The starting design was an antibody Fv modelled against a PPOX class F420-dependent oxidoreductase from Actinomycetes, sitting on a largely helical stretch of the enzyme.

Starting design: VH: QVQLQESGPGLVKPSQTLSLTCSFSGFSLATSDVLAGWIRQPSGKGLEWLAYIDIDDVKYYNPSLKSRLTISKDTSKNQVSLKITSVTAADTAVYFCARVVDLRIDYWGQGTLVTVSS VL: DIQMTQSTSSLSASVGDRVTITCRASQRIGNYLAWYQQKPGKAVKLLIYYASNLASGVPSRFSGSGSGTDYTLTISSLQQEDFATYFCQQVSKNHATFGQGTKLEIK

Target: MANDGTTGGTGSTLDRLSAGSYLLVTTYRRDGSAVPTPVWVVRDGDALGVWTVADSGKVKRIRNRADVQVAPCDVRGGRKGDDVPGTAELLDPAATEHYRALLARKYGLLGRLTLLGSRLRRGRQGTVGIRITLREGSASG

Modelled complex:
Amino acid sequence: MANDGTTGGTGSTLDRLSAGSYLLVTTYRRDGSAVPTPVWVVRDGDALGVWTVADSGKVKRIRNRADVQVAPCDVRGGRKGDDVPGTAELLDPAATEHYRALLARKYGLLGRLTLLGSRLRRGRQGTVGIRITLREGSASG
Amino acid sequence: QVQLQESGPGLVKPSQTLSLTCSFSGFSLATSDVLAGWIRQPSGKGLEWLAYIDIDDVKYYNPSLKSRLTISKDTSKNQVSLKITSVTAADTAVYFCARVVDLRIDYWGQGTLVTVSS
Amino acid sequence: DIQMTQSTSSLSASVGDRVTITCRASQRIGNYLAWYQQKPGKAVKLLIYYASNLASGVPSRFSGSGSGTDYTLTISSLQQEDFATYFCQQVSKNHATFGQGTKLEIK
């Protein structure tokens, strides 16, 4: 009962951030410079889900620094709203497989064929899921 | 050695159900992570996607035809089938079986003509 | 739904000519675009995928280019065996959509 009312603000923000097809995920280099990348997004309960190439710059940056900024965007990364701070977690293979199922459901035929093509080019271990939990208040870790 | 062979009725009367079967060889529908399905081409016209089915039996249909289409898979026979209900002359076409990988059709069958005529 | 338009339904050319066939999407698509060649009595053949990648076994005189809404297939020096109908195809969330085709004819 109490949890429904107290989490509505975060839930509303998660709904807005996952409503469209793309999320702009900003990760940071060691020197602090920002690297925004548009990615497909799914809702993962009280978090956002992202699926990406395991050997990519954004994954390397998240390993070094887990704080990120996220915003809704178009396919080219044009922002459709303000940045929201979040914390990114790289997922194990089983959790990554769950994200593949979420993507296939959300993105239909295009999602299914994209997942197939990625598997053929990279194998299942060549991609990784990222769970992004939103932060209330700016707490730099 | 991947081969796709369509089998169909040749002639179907209007309002009846058109049934097609594709037999696959050179790979297994039970174990290969590909999509399989159907494309058609009316005489002298363009290609029209009908349906795909994947390894997990998830089905994808052309939205404009979805209410009339049923795709199914029989992995024990290595076959994919399509039914089109309530056919009209507009369903007269060459029907192609297809295998789909990586956002492309990598193998097509030779096609089978189905004529809808009273 | 995304529509794919090949504005030229028939194109006449001679052996040795450079030929360009165009395909336009009704809205921006990713580079998930393929080109196919169809000849009477033969299986349809994949030529290009991801807008510009040449499929295995396809002669290098074929190339693809484009992005966004506008895509082209180019044959740099037309050969006798290239007279055929050419289709573009895209994939979207709900649909795999083909262009109407461009028939490439002698003369």

Numbering is sequential along each chain; antibody residues are marked VH or VL, and all others belong to the target. Nothing was measured in a laboratory: structures and outcomes alike were computational predictions.

Hydrophobic side chains from both antibody chains surrounded target Leu109, Leu110 and Leu113. Beside them, VH Asp33, VH Asp54 and VH Asp102 formed salt bridges with a row of target arginines: Arg112, Arg119 and Arg121. CDR-L3 hydrogen-bonded to the target's backbone.

## VH and VL as supplied, with valine at VL 95

Valine in place of VL His95, in CDR-L3, gave a large predicted loss. The histidine had only grazed target Leu109, yet the mutant could not be placed reliably on the target. So slight a contact does not explain the result, though a β-branched side chain may have disturbed the loop.

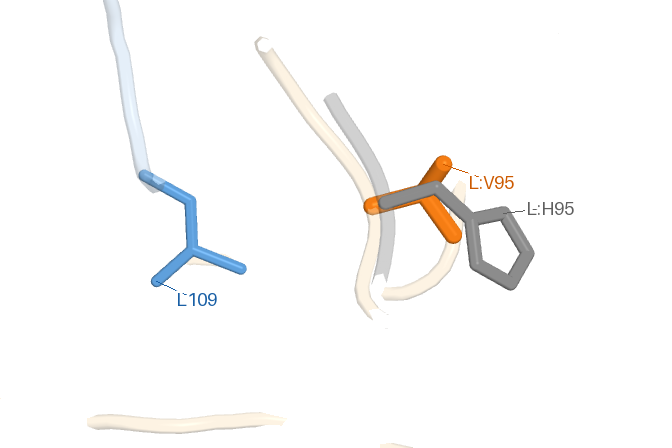
Valine (orange) in place of VL His95 (gray), with target Leu109 (blue). In every panel, a dashed line is a polar contact in that particular model; a bond that most other predictions lack is treated as absent in the text.

## Methionine at VH 35

With methionine in place of VH Leu35, in CDR-H1, the mutant came out ahead in the prediction and became the parent, the design on which further mutations were made. Leucine had touched target Arg112 and Leu113; methionine also reached Leu109 and Leu116. Its longer, flexible chain probably fitted this hydrophobic surface better. Elsewhere, VH Leu103 gained contact with Leu110, while VH Asp33 lost its salt bridge to Arg112, VH Asp54 its packing against that arginine, and VL Tyr50 its hydrogen bond to Arg121.

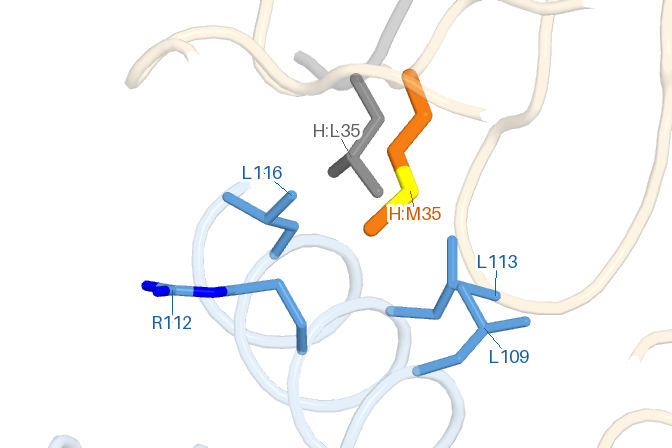
Methionine in place of VH Leu35, with target Leu109, Arg112, Leu113 and Leu116.

## Leucine at VH 102, threonine at VL 96

Leucine in place of VH Asp102, together with threonine in place of VL Ala96, was predicted to destabilize the complex greatly. The CDR-H3 aspartate had rested against target Gly117 and paired with Arg121, while the alanine brushed Leu109. No dependable arrangement emerged for the mutant. Losing the salt bridge was a plausible cause, but the threonine could also have contributed.

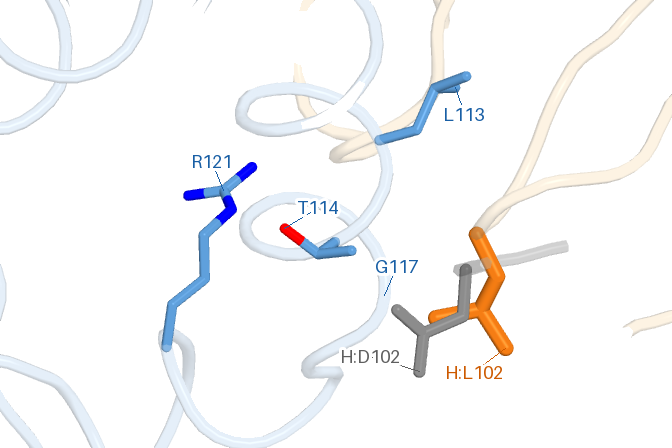
Leucine in place of VH Asp102, with target Gly117 and Arg121.

## Isoleucine at VH 56

Isoleucine in place of VH Asp56 made the antibody far less likely to bind, by the model. This CDR-H2 aspartate had lain just within reach of target Arg112 and Arg119, and without it the antibody's placement was uncertain. A negative charge may have helped near those arginines even without close contact.

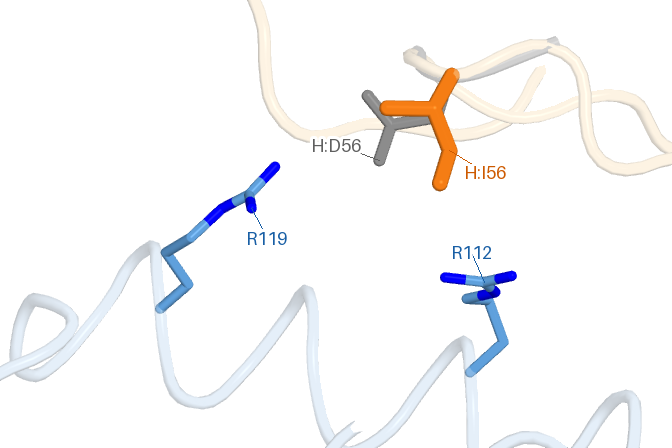
Isoleucine in place of VH Asp56, overlaid on the parent's pose, with target Arg112 and Arg119.

## Glutamine at VL 93

The predicted effect of glutamine in place of VL Lys93 was strongly negative. The lysine had lain against target Tyr107 and hydrogen-bonded to the backbone of Lys106, while its own backbone bonded to that of Leu109. The mutant had no trustworthy placement. Glutamine can donate hydrogen bonds too, so lysine's reach or charge may have mattered.

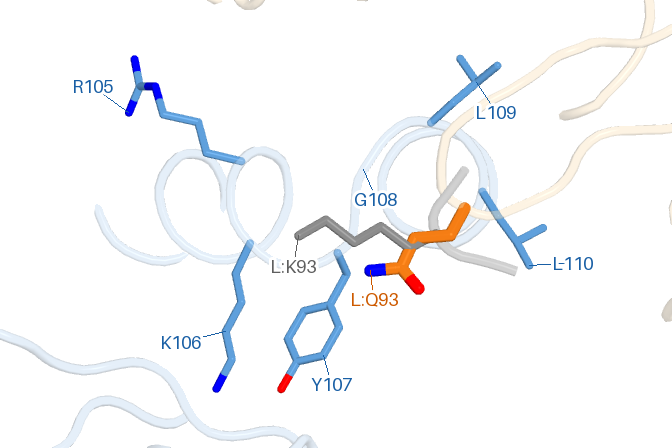
Glutamine in place of VL Lys93, with target Lys106, Tyr107 and Leu109.

## Glycine at VH 102, serine at VL 91

A mutant with glycine in place of VH Asp102 and serine in place of VL Val91 came out far behind in the prediction. It gave up both the carboxylate that paired with target Arg121 and the hydrophobic side chain that met Leu109 and Leu110. Either loss might explain why the model found no convincing complex.

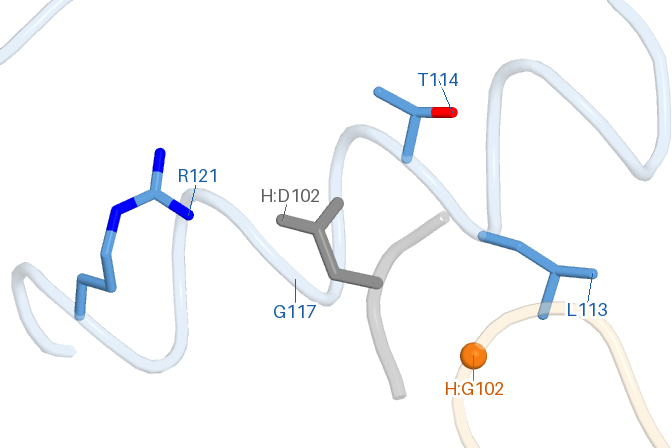
Glycine in place of VH Asp102, with target Gly117 and Arg121.

## Phenylalanine at VH 102, tryptophan at VL 93

Phenylalanine in place of VH Asp102 and tryptophan in place of VL Lys93 together brought a large predicted loss. Bulky aromatics replaced the charged partners of target Arg121 and the Lys106 backbone. The new contacts could not be read reliably, nor the two effects separated.

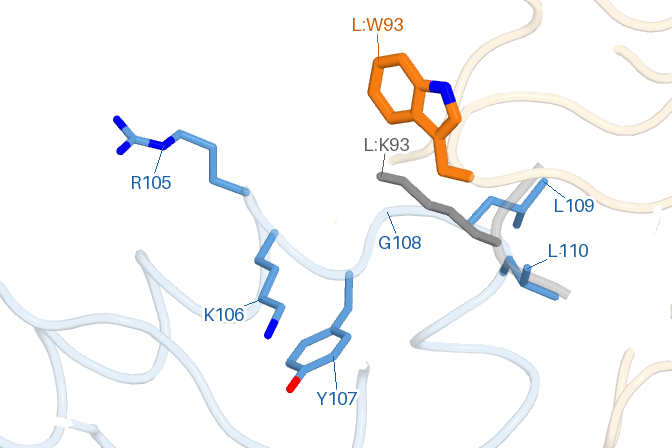
Tryptophan in place of VL Lys93, with target Lys106, Tyr107 and Leu109.

## Tyrosine at VL 93

Tyrosine in place of VL Lys93 was predicted to destabilize the complex severely. As with glutamine, the model could not settle on a binding position. A rigid ring was probably a poor substitute for a flexible, charged chain that could lie along target Tyr107 and reach the neighbouring backbone.

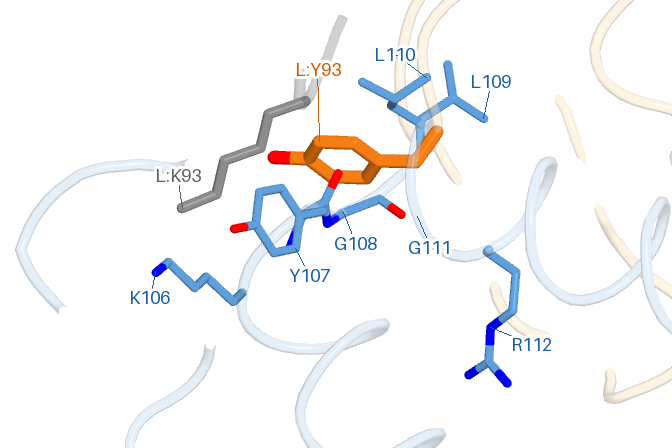
Tyrosine in place of VL Lys93, overlaid on the parent's pose, with target Lys106 through Arg112.

## Phenylalanine at VL 92, alanine at VL 95

With phenylalanine in place of VL Ser92 and alanine in place of VL His95, the antibody was much less likely to bind, by the model. The serine had shared a backbone hydrogen bond with target Leu110, and the histidine had skimmed Leu109. The mutant's placement was unresolved. A large ring might have crowded that bond, although neither mutation was tested alone.

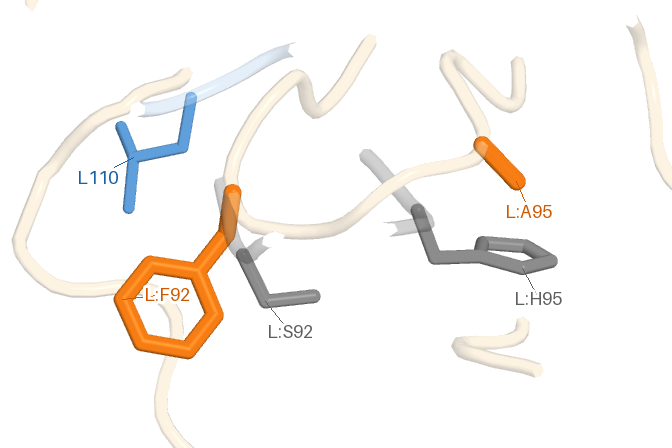
Phenylalanine in place of VL Ser92 and alanine in place of VL His95, with target Leu110.

## Tryptophan at VH 54

For tryptophan in place of VH Asp54, the predicted effect was sharply negative. The aspartate had formed a salt bridge with target Arg112 and touched Leu116; the mutant yielded no credible interface. Lost charge, added bulk or both could have been responsible.

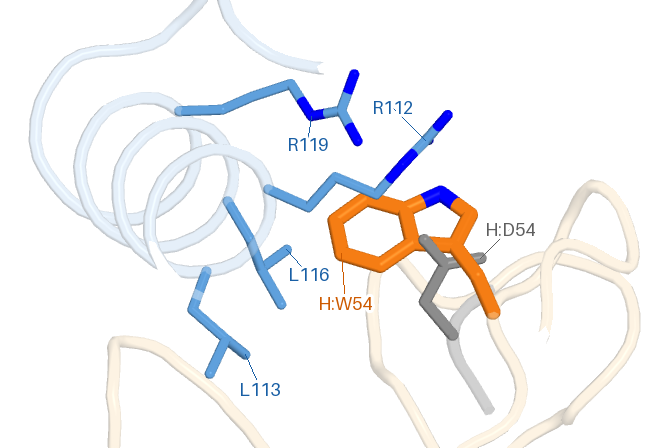
Tryptophan in place of VH Asp54, with target Arg112, Leu113, Leu116 and Arg119.

## Serine at VL 95

Serine in place of VL His95 gave a predicted gain and joined VH Met35 in the new parent. Like histidine, serine only grazed target Leu109, so the contacts do not explain the gain. Given the result with valine, a small polar residue may have better suited the shape of CDR-L3.

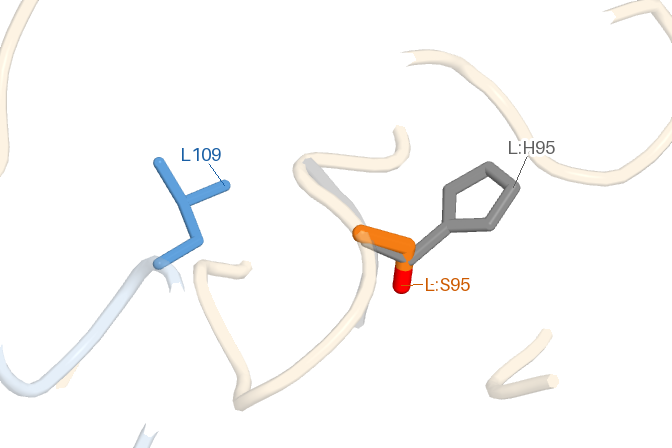
Serine in place of VL His95, with target Leu109.

## Proline at VH 102, lysine at VL 50

Proline in place of VH Asp102, combined with lysine in place of VL Tyr50, fell far behind in the prediction. The aspartate had paired with target Arg121, which the tyrosine only just reached. The mutant could not be positioned with confidence. Removing an acid while adding a base near an arginine was probably unfavorable, and proline may also have distorted CDR-H3.

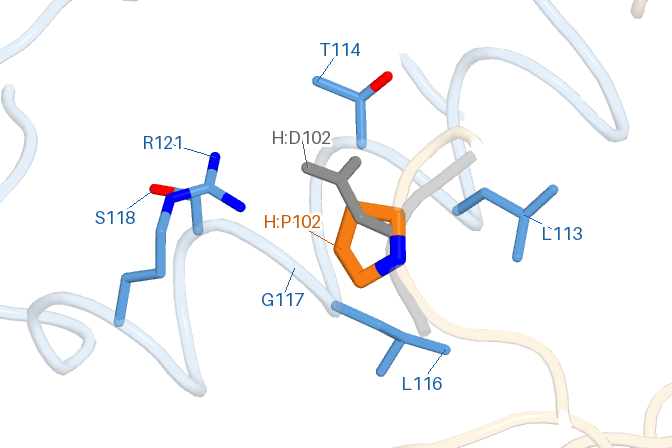
Proline in place of VH Asp102, overlaid on the parent's pose, with target Gly117 and Arg121.

## Lysine at VH 56

Lysine in place of VH Asp56 produced a large predicted loss. In this parent the aspartate formed a salt bridge with target Arg112, whereas lysine made no consistent contact with the target. VL Val91 gained contact with Leu113, evidently too little to compensate. Together with the isoleucine result, this suggested a preference for negative charge here.

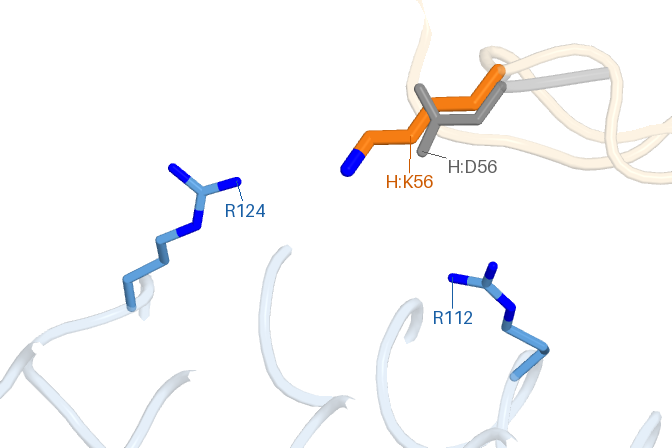
Lysine in place of VH Asp56, with target Arg112 and Arg124.

## Proline at VH 55, asparagine at VL 32

Proline in place of VH Ile55 and asparagine in place of VL Tyr32 were together predicted to stabilize the complex, and both passed into the parent. Isoleucine had only brushed target Arg112, Leu116 and Arg119, whereas proline settled against Leu116. The CDR-L1 tyrosine had hydrogen-bonded to target Tyr22 and Trp40 and leaned on Trp40 and Leu110; asparagine kept just a faint touch on Leu110.

VL Val91 also gained contact with Leu113, while VH Asp33 lost its contact with Leu116 and VH Tyr60 with Gly108. Proline may have held CDR-H2 in a useful shape, but the gain could be credited only to the pair.

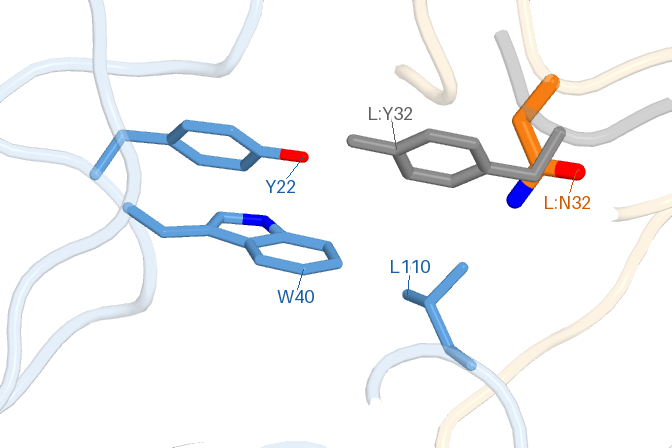
Asparagine in place of VL Tyr32, with target Tyr22, Trp40 and Leu110.

## Methionine at VL 96

Methionine in place of VL Ala96 left the prediction essentially unchanged and was not kept. Both residues made only marginal contact with target Leu109, so the extra length apparently added little. VH Arg104 no longer sat close to the like-charged target Arg121, but no net benefit followed.

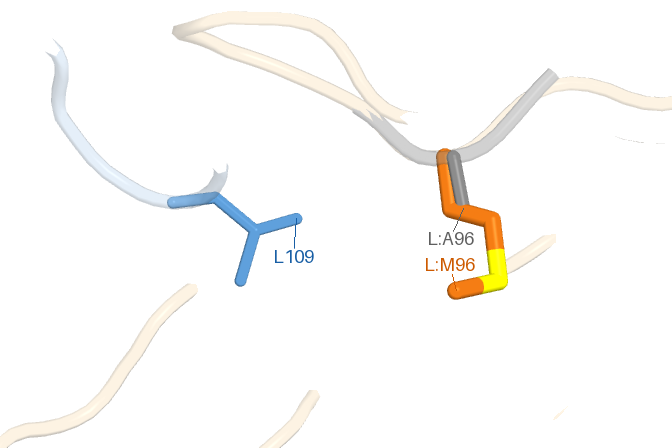
Methionine in place of VL Ala96, with target Leu109.

## Leucine at VH 102, aspartate at VL 32

Leucine in place of VH Asp102, with aspartate in place of VL Asn32, had a strongly negative predicted effect. Leucine lay against target Gly117 and Arg121 but could not form the salt bridge, and the new aspartate grazed Leu110 as asparagine had. The close approach of VH Arg104 to Arg121 also disappeared. The missing salt bridge seemed the likeliest cause, though the new VL charge could not be excluded.

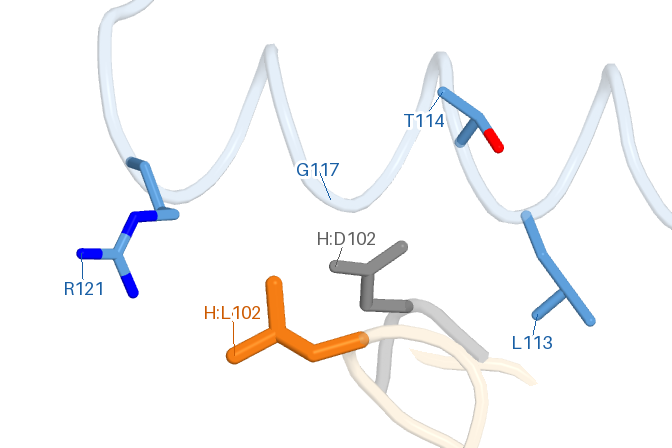
Leucine in place of VH Asp102, with target Leu113, Thr114, Gly117 and Arg121.

## What the predictions favored

The best design carried VH Met35, VH Pro55, VL Asn32 and VL Ser95. It came out far ahead of the start in the prediction, with a confidently modelled interface.

Final design: VH: QVQLQESGPGLVKPSQTLSLTCSFSGFSLATSDVMAGWIRQPSGKGLEWLAYIDPDDVKYYNPSLKSRLTISKDTSKNQVSLKITSVTAADTAVYFCARVVDLRIDYWGQGTLVTVSS VL: DIQMTQSTSSLSASVGDRVTITCRASQRIGNNLAWYQQKPGKAVKLLIYYASNLASGVPSRFSGSGSGTDYTLTISSLQQEDFATYFCQQVSKNSATFGQGTKLEIK

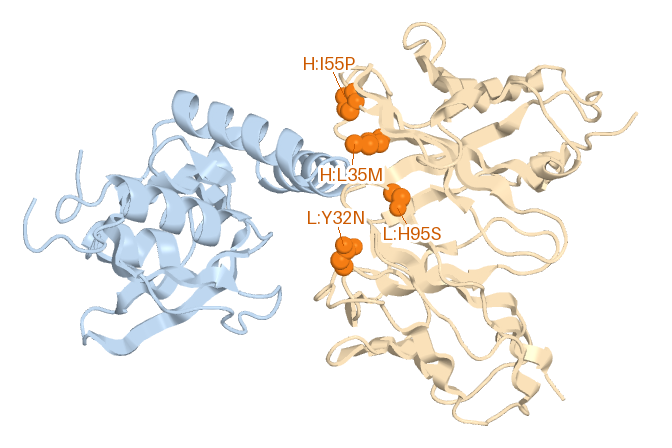
The final complex, with the target pale blue, the antibody pale orange and the side chains that differ from the start as orange spheres.

The predictions favored a hydrophobic centre over target Leu109, Leu110, Leu113 and Leu116. Flexible methionine suited VH 35, supported by VH Trp49, VH Tyr52, VH Pro55, VH Tyr60, VH Val100, VH Leu103 and VL Val91. Around that centre they favored acids facing the target's arginines: VH Asp54 and VH Asp56 at Arg112, VH Asp33 at Arg119, and probably VH Asp102 at Arg121, although that residue was never changed alone. In CDR-L3 they favored lysine at VL 93, serine at VL 95 and intact backbone hydrogen bonds to target Leu109 and Leu110.

They disfavored trading the CDR-H2 acids for hydrophobic or positive side chains, glutamine or tyrosine at VL 93, valine at VL 95, and every tested pair of mutations that removed VH Asp102.